Variants of a minibinder against a Flavobacterium lipocalin-like protein

Target, the lipocalin-like protein: MNLTGNWQGFYEYGSGYDLPYFGQRVNIKASITDTNGSFTGEIEEDDSVFSTKLNATIKGFVEDGFISFIKQYQKYPIISDDYSSIITYEDKTLEIEYEGILDENNNSIYGNWYIMTENNDEIASQGIWLLTKI

Starting binder, 68 residues: GPMTLRQLRREIREELGDIYDRYSPEQRRAVRGKVLLFAVSKDPDELARILAYLRAFKANGGRAVPDV

A model of the two together, with the target as the first chain:
Amino acid sequence: MNLTGNWQGFYEYGSGYDLPYFGQRVNIKASITDTNGSFTGEIEEDDSVFSTKLNATIKGFVEDGFISFIKQYQKYPIISDDYSSIITYEDKTLEIEYEGILDENNNSIYGNWYIMTENNDEIASQGIWLLTKI
Amino acid sequence: GPMTLRQLRREIREELGDIYDRYSPEQRRAVRGKVLLFAVSKDPDELARILAYLRAFKANGGRAVPDV
């Protein structure tokens, strides 16, 4: 299945986060261009808890139903220490690793995302994600 | 020191992303088995061999190399 098109879904905060974020979902919309299994795209994120919209780019590949990409923010979002807000740092780039599978029967892609520690030897935080083709 | 599992997976993802961006589907057939193994492997020695293969493939101009 070629991934080109518009997608909607969410990502969900998992381990590495305290309440209220643990288990919360951020709605996302993606526009993907897939050329023979190499794809790029843009994601618009809408955090309804804080009424915050963020944009990110994605770049990755799909092979035999395995999907792998990196999501990159130009404005680095962080959750404040008291978990009350999202603070965006424009001078930092944050890359988040996404991987998952393609479910052609449901026009969906889904899996896990990971943020590594600063020395890249352990997972600092992770969660789940799902996109369904519109 | 030796690379961790997560460091190896990150570097493999970057190499595969570059390969899929630069090389034709025909050329990429040479790495398809490595992609499938990367998707399921939890063995750092196996991942290190995958990474080495992908780097050799790129150094060989996107052509198959002997698999070790």
């Amino acid at each position: 299945m070629n991934l080109t098109g518009n997608w909607q879904g969410f990502y969900e905060y998992g381990s590495g986060y305290d309440l209220p974020y643990f288990g919360q979902r951020v709605n996302i919309k993606a526009s993907i261009t897939d050329t023979n299994g190499s794809f790029t795209g843009e994601i618009e994120e809408d955090d309804s808890v804080f009424s915050t919209k963020l944009n990110a780019t994605i770049k990755g590949f799909v092979e035999d139903g395995f999907i792998s990409f990196i999501k990159q923010y130009q404005k680095y979002p962080i959750i404040s220490d008291d978990y009350s807000s999202i603070i965006t740092y424009e001078d930092k780039t944050l890359e988040i690793e996404y991987e998952g599978i393609l479910d052609e029967n449901n026009n969906s892609i889904y899996g896990n995302w990971y943020i590594m520690t600063e020395n890249n030897d352990e997972i600092a935080s992770q969660g789940i994600w799902l996109l369904t083709k519109i | 020191g030796p690379m961790t599992l997560r460091q190896l997976r990150r570097e493999i993802r970057e190499e595969l992303g570059d390969i899929y961006d630069r090389y034709s589907p025909e050329q990429r057939r040479a790495v398809r088995g490595k992609v499938l193994l990367f998707a399921v492997s939890k063995d750092p020695d196996e991942l290190a061999r995958i990474l080495a293969y992908l780097r050799a493939f790129k150094a060989n101009g996107g052509r198959a190399v002997p698999d070790v």

The site is a stretch of target strands and adjoining loops, with hydrophobic Phe61, Phe66, Ile70 and Met116 among acidic Glu63, Asp64, Glu95, Glu97 and Glu99. The binder meets it mainly with two helices. All structures and effects on binding here are inferred by computation, not observed.

Step 1 is E14R+L16A, and predicted affinity rises sharply. Both lie in helix 1. Ala16 keeps the leucine's contact with target Phe61, which binder Val35 now also reaches. Position 14 has no steady partner before or after, though arginine may suit the acidic surface better. The two effects cannot be separated, and the pair becomes the running best.

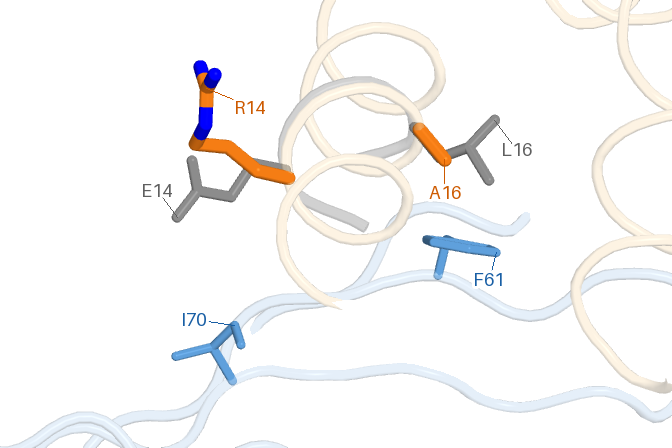
L16A and E14R near target Phe61 and Ile70, with old side chains gray, new ones orange and target residues blue. These views use one predicted model apiece and draw its polar contacts as dashes; the discussion ignores those that don't recur across predictions.

Step 2, R28Y+F38W, is predicted to be very harmful and is dropped. In helix 2, Arg28 hydrogen-bonds to the backbone of target Asn36, and Phe38 rests on target Phe66. The variant has no reliable placement, so the lost bond and the larger ring are only possible causes.

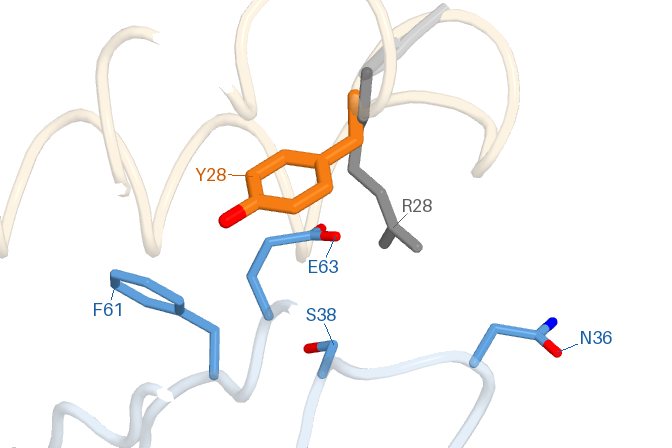
R28Y laid onto the earlier design's pose, with target Asn36, Ser38, Phe61 and Glu63.

Step 3 tries T4H+R10F, and predicted affinity holds about level. His4, in the binder's opening loop, keeps threonine's backbone bond to target Asp121. Phe10 gives up arginine's salt bridges to target Glu95 and Glu97 but still lies against Glu97, so those bridges may be dispensable. The running best stands.

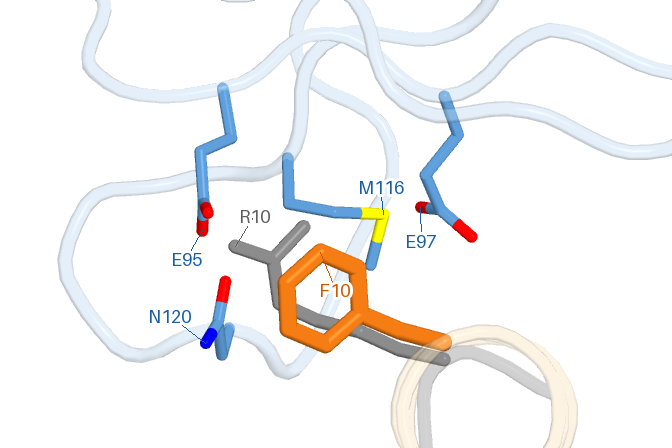
R10F with target Glu95, Glu97, Met116 and Asn120.

In step 4, R28H, predicted affinity falls steeply. The binder cannot be placed with confidence, this time after a single change. Histidine is probably too short to replace arginine's hydrogen bond to the target's Asn36 backbone, and it is usually uncharged. Arg28 stays.

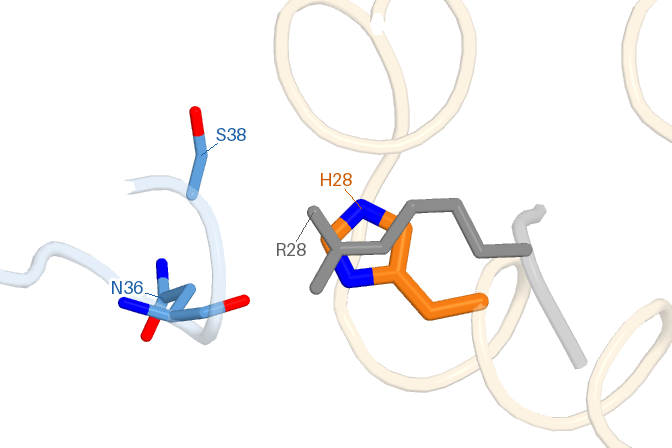
R28H beside target Asn36 and Ser38.

Step 5, Y20N+P25T, is predicted to be strongly harmful and is set aside. Binder Tyr20 lies against target Phe61 and hydrogen-bonds to Glu63, while Pro25 in helix 2 touches target Asn36. No dependable pose emerges, and losing either the aromatic ring or proline's rigidity could be responsible.

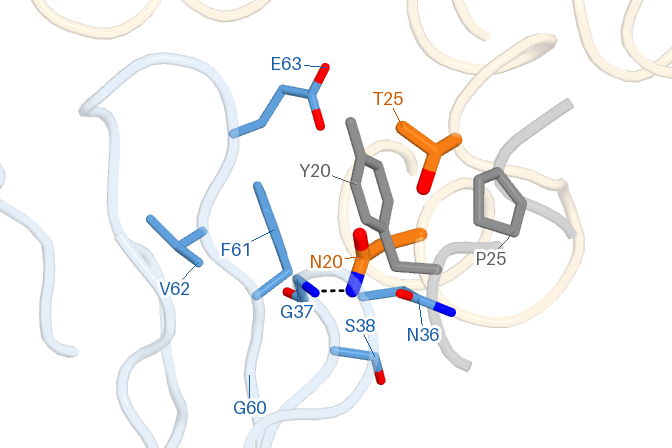
Y20N and P25T near target Asn36, Phe61 and Glu63.

With T4S+R6W in step 6, predicted affinity rises. Ser4 holds target Asp121 as threonine does. Trp6 keeps arginine's contacts with target Met116 and Ile123 and adds Asp121 and Glu122. The broad ring may cover this loop better, though the pair does not isolate it. Both changes are carried forward.

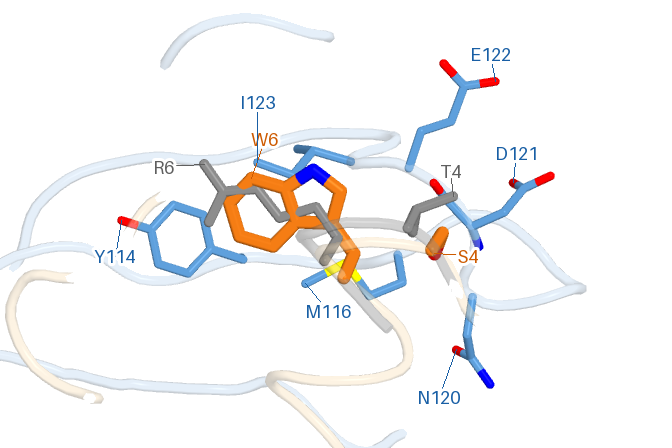
R6W and T4S with target Met116, Asp121, Glu122 and Ile123.

Step 7 makes A16W+F38S, and predicted affinity falls far below the running best. The variant has no trustworthy pose. Tryptophan may crowd target Phe61 where alanine fits, and serine removes the ring that meets target Phe66. Neither is kept.

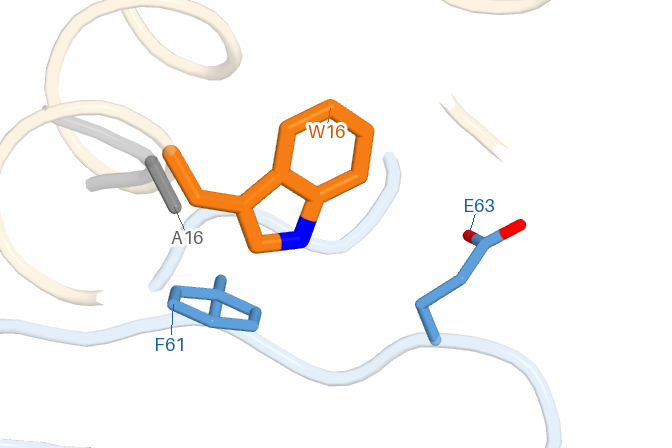
A16W beside target Phe61 and Glu63.

Step 8, R13K+A39L, is predicted to be very harmful and is discarded. Lys13 retains the salt bridges to target Glu97 and Glu99 but loses arginine's hydrogen bond to Ser68 and contact with Ile70. Leu39 still touches target Phe66, but binder Phe38 no longer does. Charge alone may be insufficient at 13, or the larger residue at 39 may displace its neighbor.

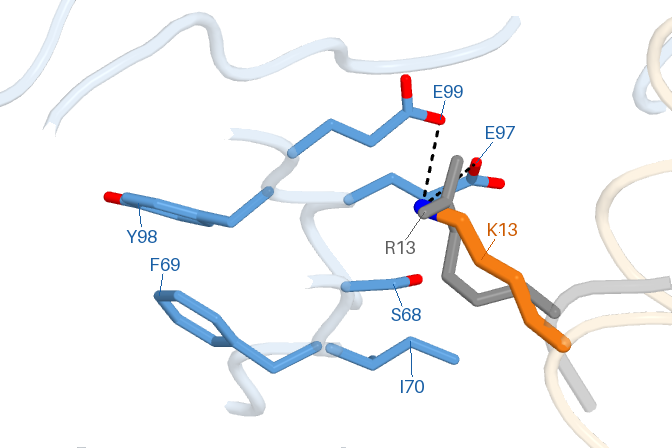
R13K with target Ser68, Ile70, Glu97 and Glu99.

P25L+R28N, step 9, brings a large fall in predicted affinity. Leu25 touches target Asn36 as proline does, but Asn28 finds no lasting partner, and binder Arg13 slips off target Ile70. Together with step 4, this suggests that position 28 needs arginine's reach. The running best is unchanged.

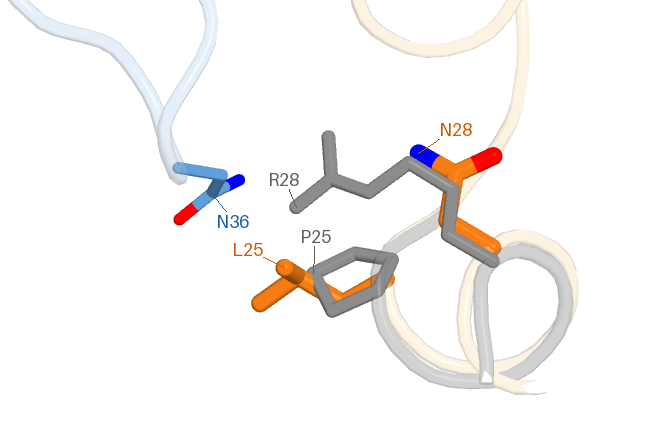
P25L and R28N beside target Asn36.

Step 10 is Y20Q, predicted to be strongly harmful. Glutamine still touches target Phe61 and hydrogen-bonds to Glu63, but neither it nor binder Leu36 now packs against Glu63. The hydrogen bond alone seems insufficient, which points to the value of tyrosine's flat ring. Tyr20 stays.

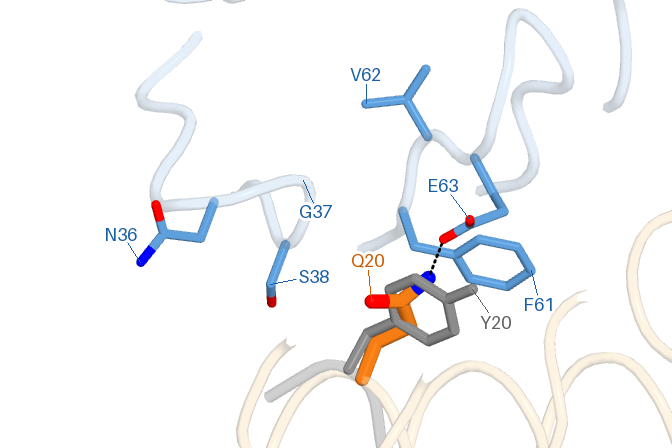
Y20Q with target Ser38, Phe61 and Glu63.

In step 11, L36D+A39M, predicted affinity falls sharply, and the pair is dropped. Binder Leu36 lies against target Glu63 and Asp64, and aspartate there puts a negative charge next to Asp64. Met39 extends from target Phe66 to Ser68, while binder Ser4, Trp6 and Gln7 lose contacts. Repulsion is a plausible cause, though methionine may contribute.

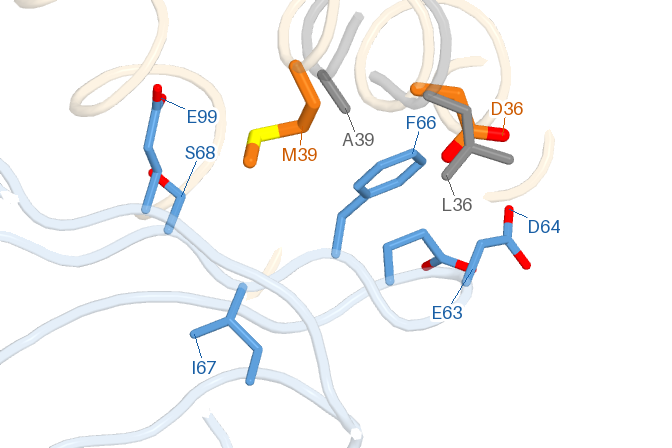
L36D and A39M with target Glu63, Asp64, Phe66 and Ser68.

Step 12, R10K+R13Q, is predicted to be harmful. Lys10 hydrogen-bonds to target Asn120, and Gln13 to target Ser68 and the backbones of Phe69 and Tyr98. These bonds apparently do not make up for the arginines' lost salt bridges to target Glu95, Glu97 and Glu99. Both arginines remain in the running best.

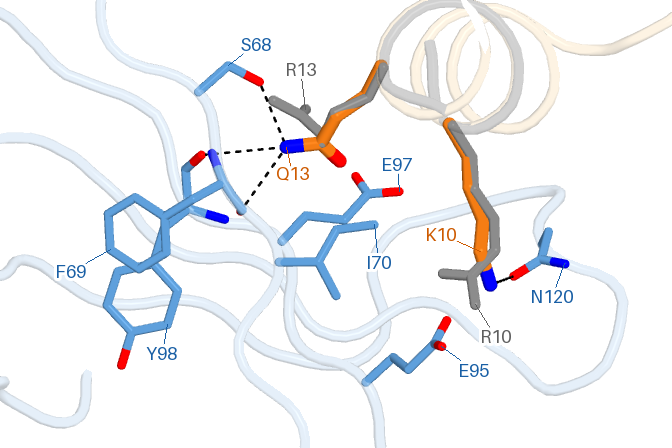
R13Q and R10K with target Ser68, Glu95, Glu97 and Asn120.

Step 13, D21Y, is predicted to be helpful and is carried forward. This helix 1 position trades a salt bridge with target Lys59 for packing against the same lysine. An exposed salt bridge is often worth little, and removing an acid may suit this acidic target.

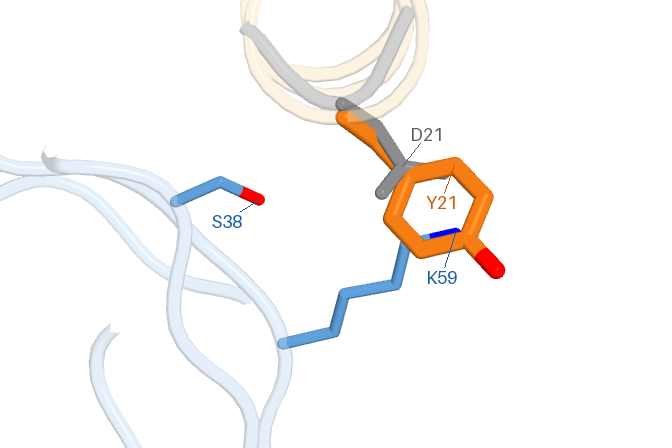
D21Y beside target Ser38 and Lys59.

Step 14 makes G17I, and predicted affinity rises. Gly17 only grazes target Phe61, whereas isoleucine nestles against target Lys59, Gly60, Phe61, Phe69 and Ile70. It probably fills a hydrophobic gap, and replacing glycine may also steady helix 1. Ile17 joins the running best.

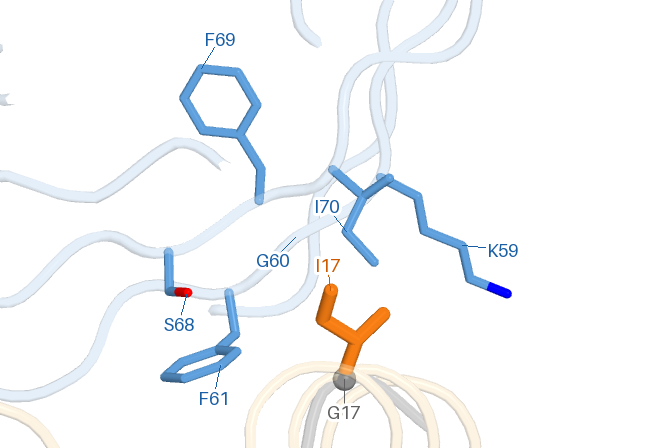
G17I with target Lys59, Gly60, Phe61, Phe69 and Ile70.

Step 15, Y21G, is predicted to be harmless, with no clear gain, so Tyr21 stays. Glycine loses the contact with target Lys59 and only brushes target Ser38. The benefit in step 13 may therefore come from removing aspartate, or Ile17 may now make the ring redundant.

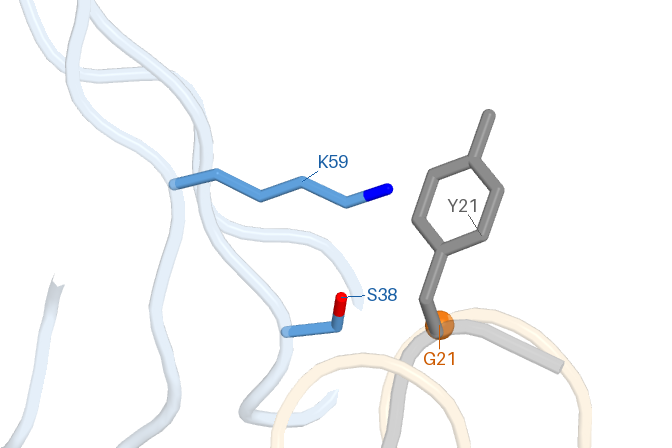
Y21G beside target Ser38 and Lys59.

With W6R in step 16, predicted affinity hardly moves, and Trp6 is kept. Arginine retains target Met116 and Ile123 but loses Tyr114 and Glu122. Tryptophan's wider coverage seems to matter little in this background, so the contacts leave the gain in step 6 unexplained.

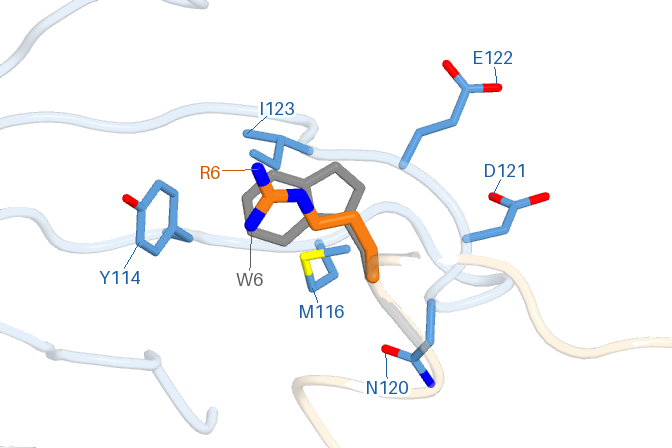
W6R with target Tyr114, Met116, Glu122 and Ile123.

The best design overall comes from step 14 and carries T4S+R6W+E14R+L16A+G17I+D21Y. Its predicted affinity is far above that of the start, and its interface is modelled with confidence, including a salt bridge from binder Arg14 to target Glu95.

Final sequence: GPMSLWQLRREIRREAIDIYYRYSPEQRRAVRGKVLLFAVSKDPDELARILAYLRAFKANGGRAVPDV

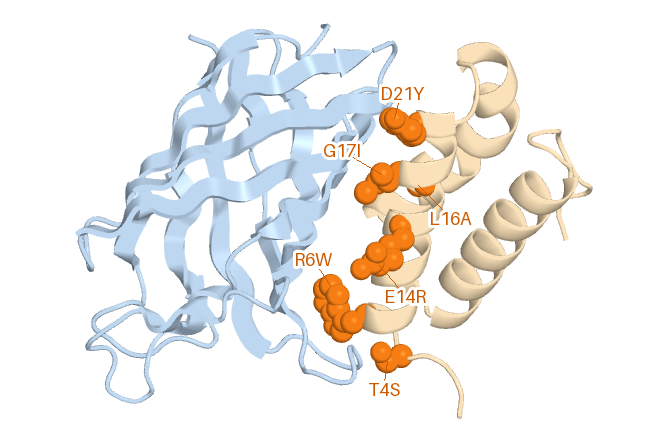
The whole final complex, with the target pale blue, the binder pale orange and side chains that differ from the start as orange spheres.

The predictions favor a binder that surrounds target Phe61 with a hydrophobic side chain at 17, tyrosine at 20 and probably a small residue at 16. They also favor arginine at 28, reaching the backbone of target Asn36. On the weaker evidence of paired changes, they favor arginine at 13 and 14 toward the target's glutamates, leucine at 36, and phenylalanine at 38 with alanine at 39 against target Phe66. Binder positions 4, 6, 10 and 21 tolerate some variety. The changes to avoid are acids at 21 and probably at 14 and 36, shorter replacements for Tyr20 or Arg28, and probably added bulk at 16 or 39.